Engineer: The target is a metazoan protein containing EF-hand domains. Where does our minibinder sit on it?

Target: MAADQESSTAELQRRIKECFDIFDHECNKTIDVREVGTIVRSLNCCPSEGELGDILTEVEEEEPTGYIRFEKFEPVMLRILIERKYRPASEEAILKAFEILDTEKKEYLTVDEVQSFMTEEGEPFTQEEMDEMLSAAVDPDKGSVYYKDYAALMVVDDDTL

Starting binder: PRRPRPLTEEEKARLRALPPEELVRAAEENPGYDYSEVINDLLAPQPLAQLPYRRYDRRRARR

Predicted structure:
Amino acid sequence: MAADQESSTAELQRRIKECFDIFDHECNKTIDVREVGTIVRSLNCCPSEGELGDILTEVEEEEPTGYIRFEKFEPVMLRILIERKYRPASEEAILKAFEILDTEKKEYLTVDEVQSFMTEEGEPFTQEEMDEMLSAAVDPDKGSVYYKDYAALMVVDDDTL
Amino acid sequence: PRRPRPLTEEEKARLRALPPEELVRAAEENPGYDYSEVINDLLAPQPLAQLPYRRYDRRRARR
Repeated sequence: MAADQESSTAELQRRIKECFDIFDHECNKTIDVREVGTIVRSLNCCPSEGELGDILTEVEEEEPTGYIRFEKFEPVMLRILIERKYRPASEEAILKAFEILDTEKKEYLTVDEVQSFMTEEGEPFTQEEMDEMLSAAVDPDKGSVYYKDYAALMVVDDDTL
Repeated sequence: PRRPRPLTEEEKARLRALPPEELVRAAEENPGYDYSEVINDLLAPQPLAQLPYRRYDRRRARR
């Protein structure tokens, strides 16, 4: 049991380093602070903007330089993964979120409704983000977002992480 | 009319701090408010544009 946890920890450490190294363009064990969110999401975490801010506070130097050292990043990210923080929302939560937006209770959302919600409320999607979402979510035969089917396609296998 | 009441900024901040499952439950238990802004904030960080593509590719590969 302890050996199994240590083996899993080593695997997580390798994955963290692999993702970090992709963005370490100067090969000096640093990355641009603007890449932290991308790396965190590449490790299958979905922090909100506020939560990403919390992560940045933990990994930055006391006097920020615009770069993040691997030595600061790795232990914070490892803790996040071991504690399973910022995991993607469950299929049930995503489905219920769409059901809340579907005030007519028609079990689908039109493209216009999705665009209105995602571009006019909260933190708006860019058009490029909206186009990517719609290309994946729109039923090709009906031209609307059948979000129950879409949410089911988004289920991540627990074993693949 | 079916015009839900707006949430105050304090109420929105409180809801945003909840885990997604708790936020959705709170919305279900307290209907009549306009949750669209906080629901969009819940959905925005989810990898909606990328996850179906990745799983779709796996499904095709298994064929």

Analyst: Its second and third helices lie against a surface that includes the target's nonpolar I94, A97, F98, I100 and L101, with loops and charged residues nearby. All structures and binding effects here are predictions from evaluating modelled interfaces, not measurements.

Engineer: The starting binder is our template. What happens with N40->S and Q50->R? In the third helix, N40 rests against target E121, while Q50 has no lasting partner.

Analyst: The pair is predicted to stabilize the complex and becomes the template. The binder moves somewhat: S40 stays by E121 and hydrogen-bonds to the target's F117 backbone, binder S36 reaches F117, and R50 remains unengaged. The smaller serine may allow a closer approach, but neither mutation is tested alone.

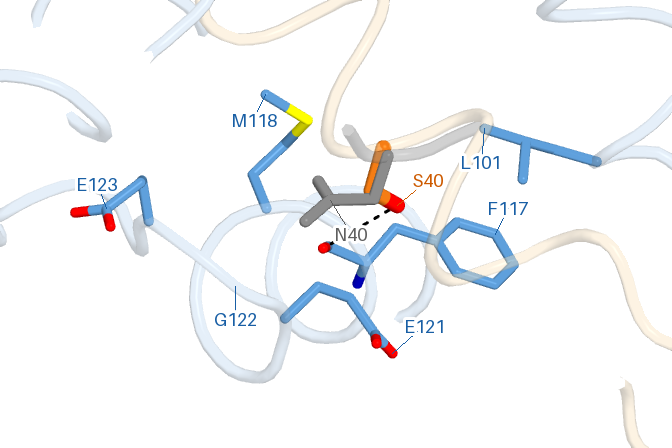
N40->S near target F117 and E121, with the old side chain gray, the new one orange and target residues blue. The close-ups each come from a single predicted structure, whose polar contacts are dashed; the text goes by what most predictions agree on, which may be fewer bonds.

Engineer: What about I39->R with R58->M? Binder I39 lies against target A97, I100 and L101; R58, in the tail, holds nothing consistently.

Analyst: This mutant is predicted to be severely damaging. It has no reliable placement, so its contacts cannot be read. A charge on that nonpolar patch is a plausible cause, though the pairing leaves this open.

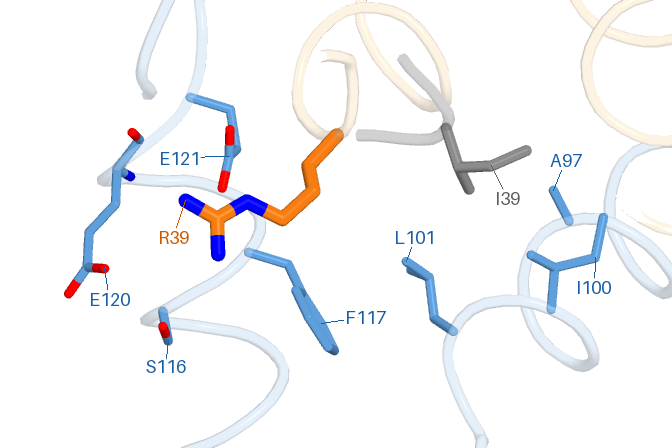
I39->R, overlaid on the earlier design's pose, near target A97, I100 and L101.

Engineer: And P47->I? This third-helix proline touches target C46, P88 and V156.

Analyst: The calculation favors it, and I47 joins S40 and R50 in the template. The binder resettles with I47 against target F125 and M133. Binder L43 gains I94 and loses M118, A44 gains F125, Q46 gains C46, and L48 leaves M133 and M154. Isoleucine probably suits the greasy phenylalanine and methionine, and it restores a backbone NH that may help the helix.

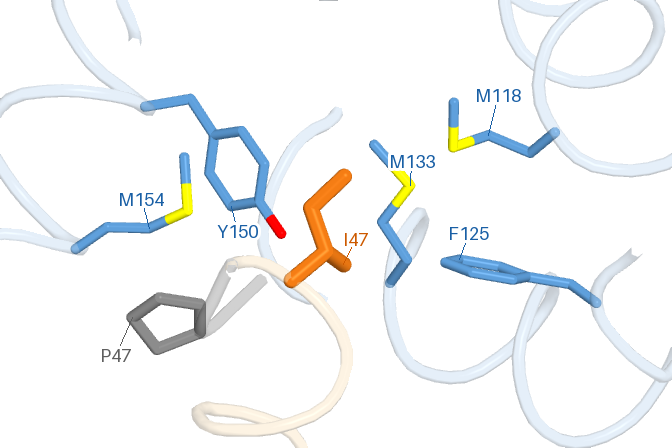
P47->I, with the old binder overlaid on the new pose, near target F125 and M133.

Engineer: Take Q46->E with L51->M. Binder Q46 touches target C46, A89 and I94 and hydrogen-bonds to the A89 backbone. L51, just beyond the helix, meets E129, E132 and M133.

Analyst: Both together are predicted to be tolerated, without gain, so the template stands. Those contacts survive a shift, with E46 adding P88 and M51 adding F125. Binder D41 also nears the like-charged E123, possibly offsetting any benefit.

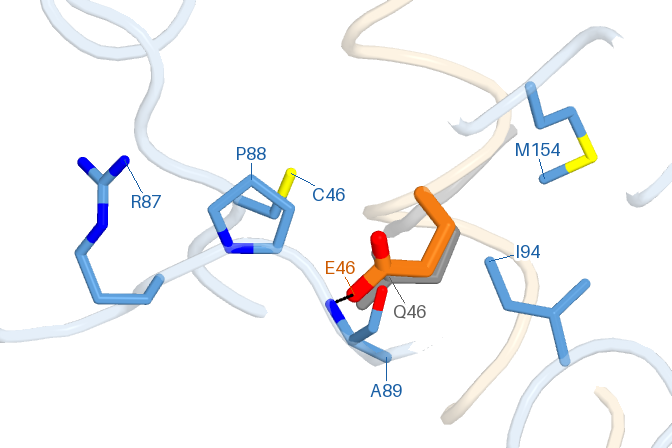
Q46->E beside target C46, P88, A89 and I94.

Engineer: How do D41->L and L48->I fare? Binder D41 hydrogen-bonds to the target's E123 backbone, and L48 contacts F125 and E129.

Analyst: Predicted stability is essentially unchanged. L41 trades the hydrogen bond for contact with G122 and E123, and I48 keeps F125 while exchanging E129 for R41. In the binder's tail, R55 reaches target R41 and Y56 forms a backbone hydrogen bond with S42. Gains and losses may simply cancel.

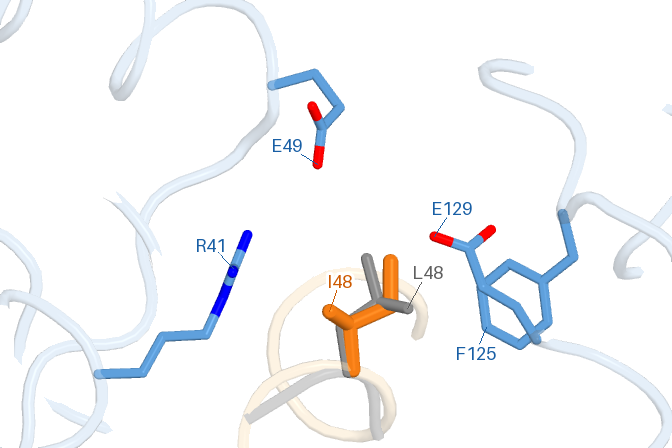
L48->I near target R41, F125 and E129.

Engineer: In the second helix, P20 touches target A89 and A27 touches I100. What do P20->L and A27->L do?

Analyst: They are predicted to destabilize the complex. L20 spreads over A89, A93, I94 and A97, L27 stays on I100, and binder E21 gains A89, but V24 loses A97. The added bulk may disturb how this helix sits, so more contact need not mean a better fit.

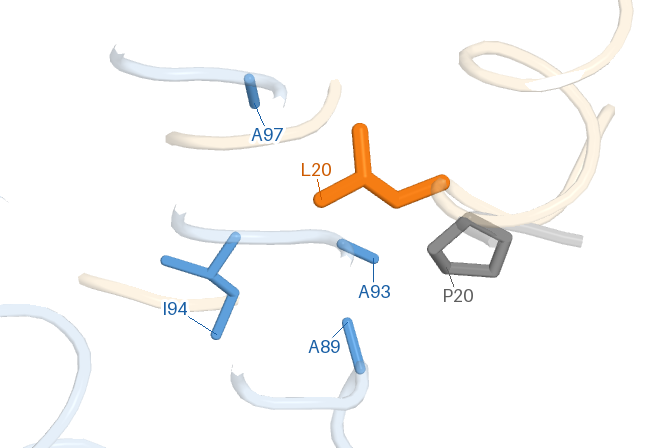
P20->L beside target A89, A93, I94 and A97.

Engineer: What about L51->M alone, replacing the leucine against target E129, E132 and M133?

Analyst: The calculation is indifferent to it. Methionine keeps those partners and adds F125, apparently serving no better than the similarly nonpolar leucine.

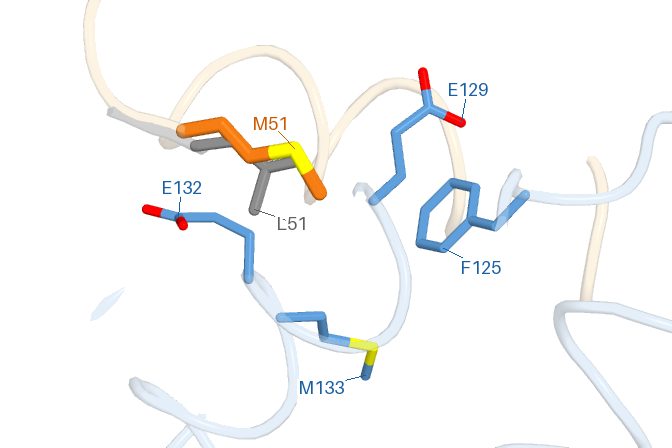
L51->M among target F125, E129, E132 and M133.

Engineer: Consider R50->Y with R59->Q. In the current template, R50 touches target M154 and hydrogen-bonds to its backbone, while tail residue R59 forms a salt bridge with E49.

Analyst: This mutant is predicted to be tolerated, but is not adopted. The binder repositions, Y50 lies against Y150, L153 and M154, and Q59 has no regular partner. The ring's packing may compensate for the lost polar bonds, or those bonds may matter little.

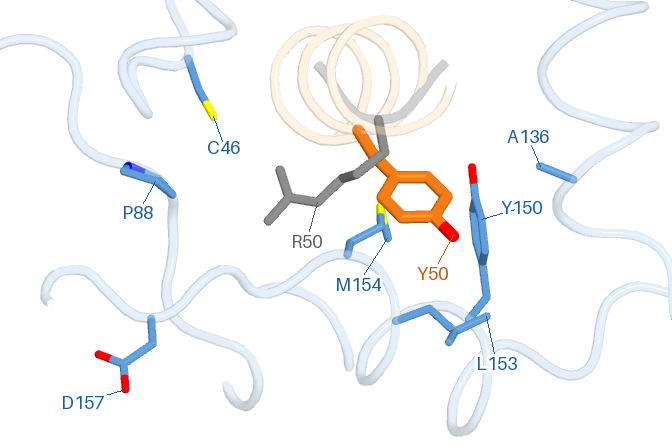
R50->Y near target Y150, L153 and M154.

Engineer: And L43->R with P45->H? Binder L43 sits against target I94, A97 and F98, and P45 against C46, P47 and S48.

Analyst: The calculation strongly disfavors them. The binder docks differently, with R43 disengaged and H45 touching and hydrogen-bonding to E121 and F117, the latter through its backbone. Arginine is probably a poor match for the leucine's nonpolar site, though the histidine may share the blame.

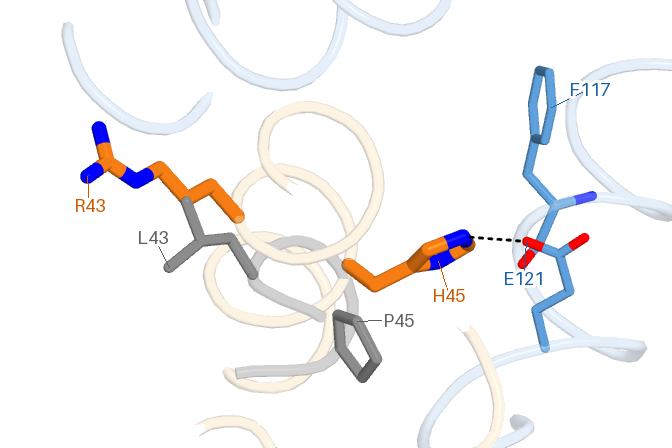
P45->H and L43->R, with the old binder overlaid on the new pose, shown with target F117 and E121.

Engineer: Suppose we combine E21->D and I39->Q. Binder E21 hydrogen-bonds to target S90 and touches A93; I39 covers A97, I100 and L101.

Analyst: That is predicted to be damaging. D21 keeps the hydrogen bond but loses A93, and Q39 retains the isoleucine's neighbors. Binder V24 loses A97, while I47 gains M154. A polar amide on nonpolar surface may be costly, although the shorter acid could contribute too.

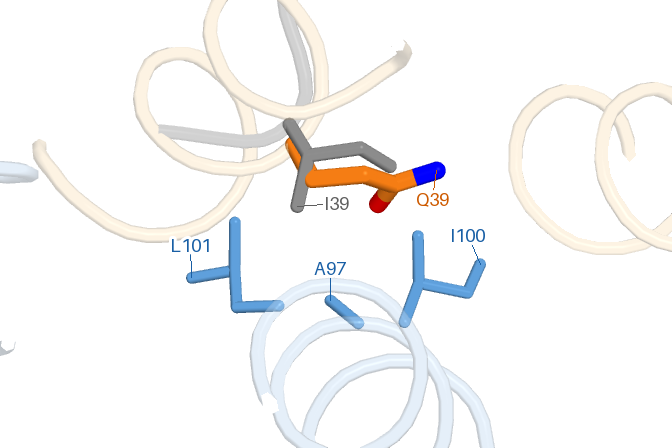
I39->Q against target A97, I100 and L101.

Engineer: Does D57->E matter? That tail aspartate only grazes target R34.

Analyst: No appreciable effect is predicted. E57 finds no consistent partner, so one loosely placed acid seems to replace another.

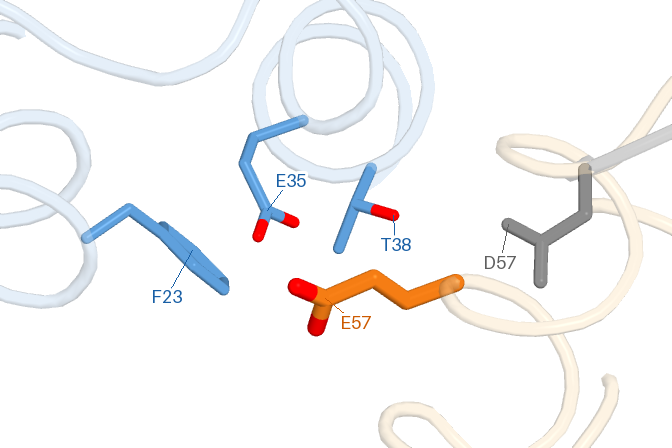
D57->E, with the old binder overlaid on the new pose, shown with target F23, E35 and T38.

Engineer: What does I39->K do by itself, in place of the isoleucine on target A97, I100 and L101?

Analyst: It is predicted to destabilize the complex greatly. K39 touches the same residues, and again binder V24 loses A97 as I47 gains M154. Here position 39 is isolated. Lysine's carbon chain can lie along the patch, but its charge probably loses water there without finding a partner. That reading also fits the arginine mutant and the milder loss with uncharged glutamine.

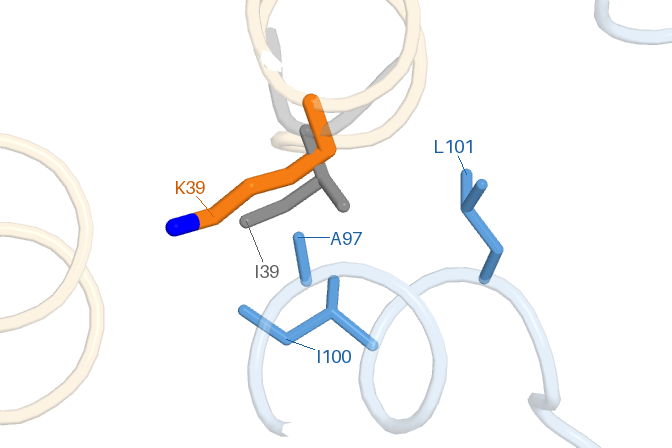
I39->K against target A97, I100 and L101.

Engineer: And E28->N? In the template, this second-helix glutamate is only in marginal contact with target K96.

Analyst: It is predicted to be tolerated, with no advantage. N28 brushes I100, and binder E37 picks up G122. The starting design's salt bridge from E28 to K96 is already absent in the template, so there is presumably little to lose.

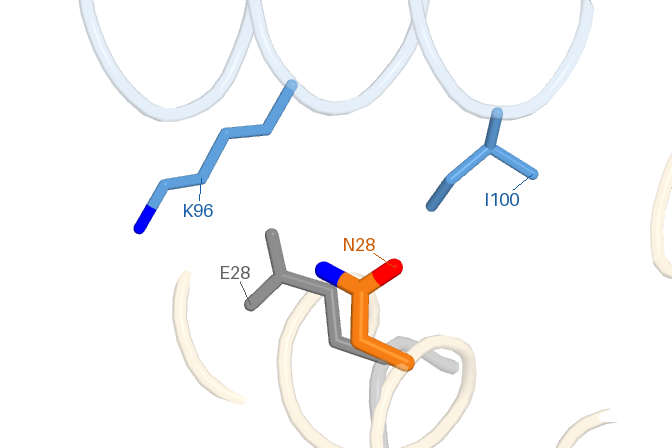
E28->N near target K96 and I100.

Engineer: How about S36->G and L43->Y? Binder S36 leans on target F117, and L43 on I94, A97 and F98.

Analyst: The mutant is disfavored by the calculation. G36 only skims L101 and F117. Y43 touches A93, I94 and A97 but misses F98, and binder Q46 loses I94. The ring may fit the leucine's space badly, and glycine may loosen the helix; their effects cannot be separated.

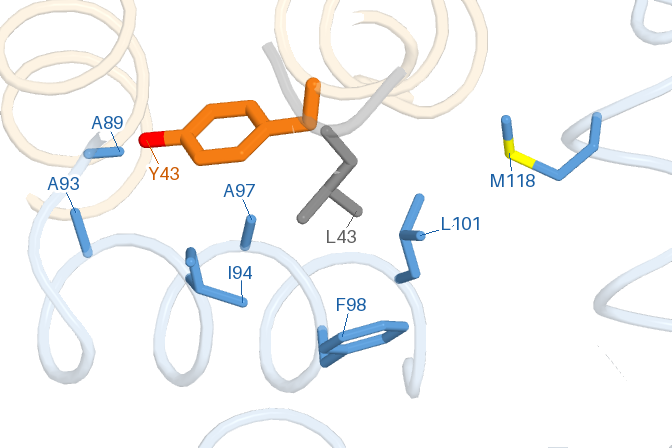
L43->Y near target A93, I94, A97 and F98.

Engineer: Binder E37 lies near the like-charged target E121, and tail residue R60 has only a glancing contact with R34. What comes of E37->M with R60->V?

Analyst: Predicted binding stays about level. M37 rests against E121 and V60 is free of the target. Removing the acid ought to ease repulsion, but water may already screen those charges.

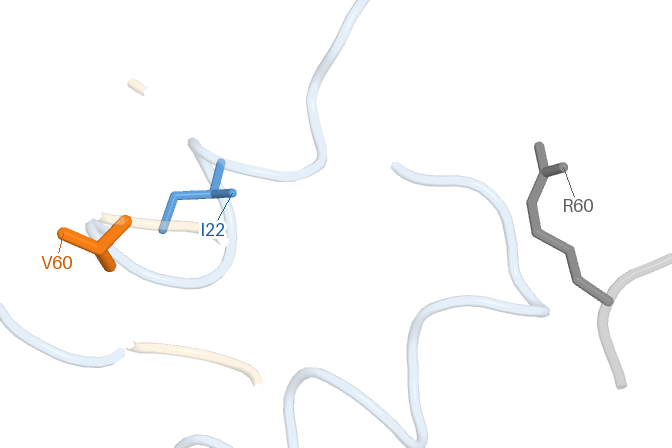
R60->V, with the old binder overlaid on the new pose, shown with target I22.

Engineer: And E37->N with R50->M, replacing that acid near target E121 and the arginine bonded to the M154 backbone?

Analyst: The calculation neither favors nor disfavors them. The binder slides, leaving N37 lightly against E121 and G122, and M50 against L153 and M154 without the hydrogen bond. Binder R55 and Y56 reach target R41 and F23. As with tyrosine, nonpolar contact at position 50 may stand in for arginine's bond.

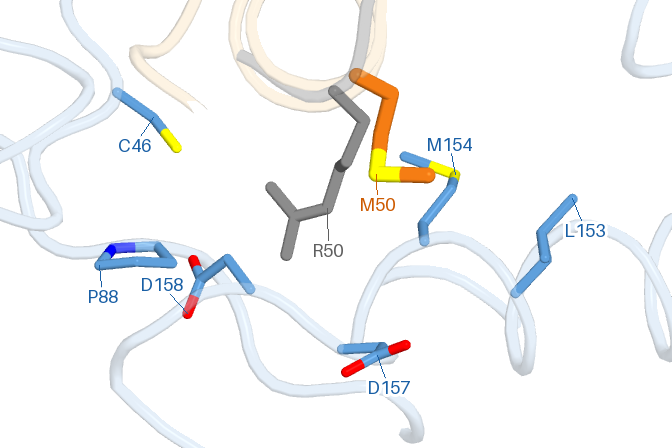
R50->M near target L153 and M154.

Engineer: What if L51->K replaces the leucine beside target E129, E132 and M133?

Analyst: Lysine is predicted to be tolerated, leaving the template as it is. K51 makes only faint contact with E132 and A136, and binder D57 meets R34. Since leucine, methionine and lysine perform alike, this position probably lies at an edge where a charge can stay in water.

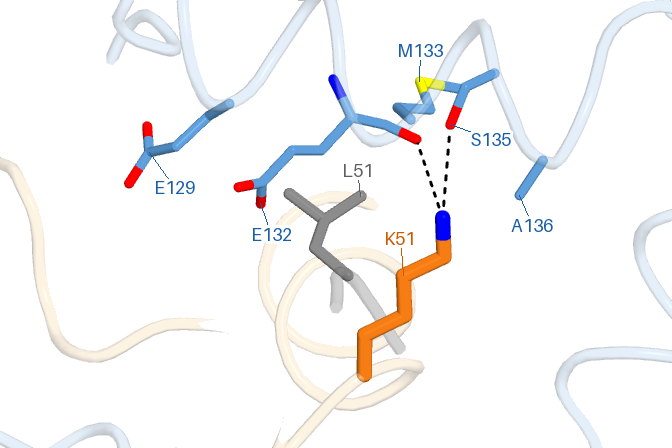
L51->K near target E132, M133 and A136.

Engineer: Take A49->L and R58->H. Binder A49 touches target R41, and R58 now hydrogen-bonds to the P124 backbone.

Analyst: They are predicted to leave the complex about as stable. L49 extends from R41 to N44, C46 and P88, while H58 gives up the bond and contacts E35. There is apparently room for leucine, but the contacts do not show why the pair brings no gain.

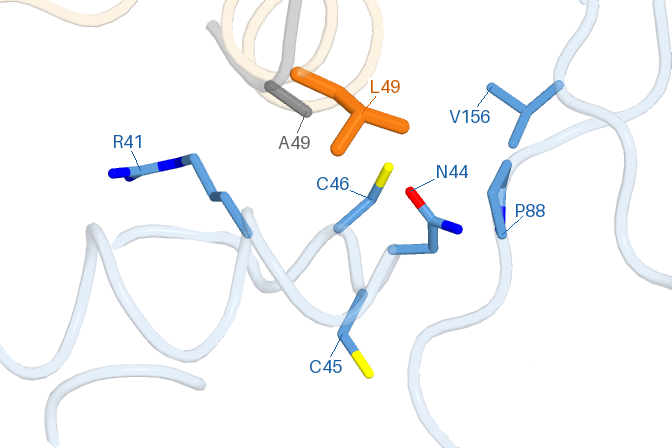
A49->L near target R41, N44, C46 and P88.

Engineer: What about L43->Q with Y53->F? L43 rests on target I94, A97 and F98, while Y53, in the tail, has no persistent contact.

Analyst: Heavy damage is predicted. The binder is displaced and Q43 disengages. F53 settles against F125, E129, E132 and M133, but binder Q46 and R50 lose their hydrogen bonds to the A89 and M154 backbones. Losing the leucine is the likelier cause, since every mutant replacing it fares worse, though each carries another mutation.

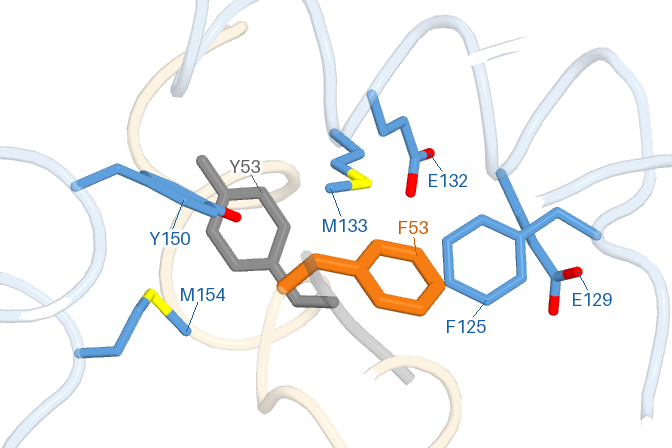
Y53->F, with the old binder overlaid on the new pose, near target F125, E129, E132 and M133.

Engineer: Which design is best overall?

Analyst: The template carrying N40->S, Q50->R and P47->I. The calculation favors it strongly over the start, and its interface is modelled with confidence.

Final binder: PRRPRPLTEEEKARLRALPPEELVRAAEENPGYDYSEVISDLLAPQILARLPYRRYDRRRARR

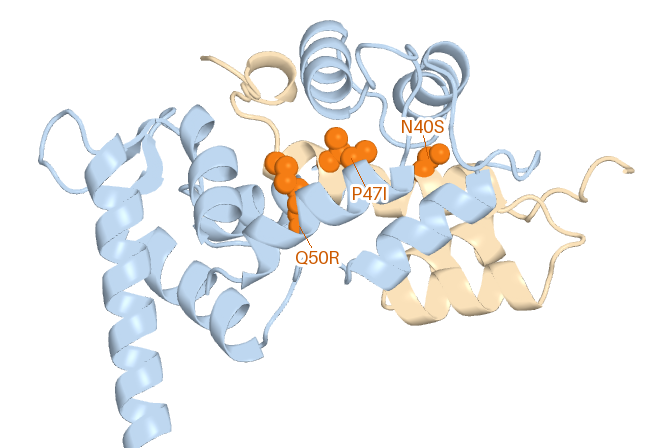
The whole final complex, with the target pale blue, the binder pale orange and side chains that differ from the start as orange spheres.

Engineer: So what does this target want from a binder?

Analyst: The predictions favor a line of aliphatic side chains along the binder's third helix: I39 on target A97, I100 and L101, L43 on I94, A97 and F98, and I47 on F125 and M133. Single mutations support positions 39 and 47, whereas the case for 43 rests on pairs. Binder V24 supports this core from the second helix, and its contact with A97 is lost in several disfavored mutants. Around the core, E21 hydrogen-bonds to target S90, and Q46 to the A89 backbone. Serine at 40 and arginine at 50 are favored together, though position 50 also accepts tyrosine or methionine in paired mutants.

Binder positions 28, 37, 51 and 57 through 60 tolerate the changes tried, with no predicted gain from adding contacts or removing like charges. The predictions argue against enlarging 20 and 27 together, against tyrosine at 43 combined with glycine at 36, and above all against charged or polar side chains at 39 and 43.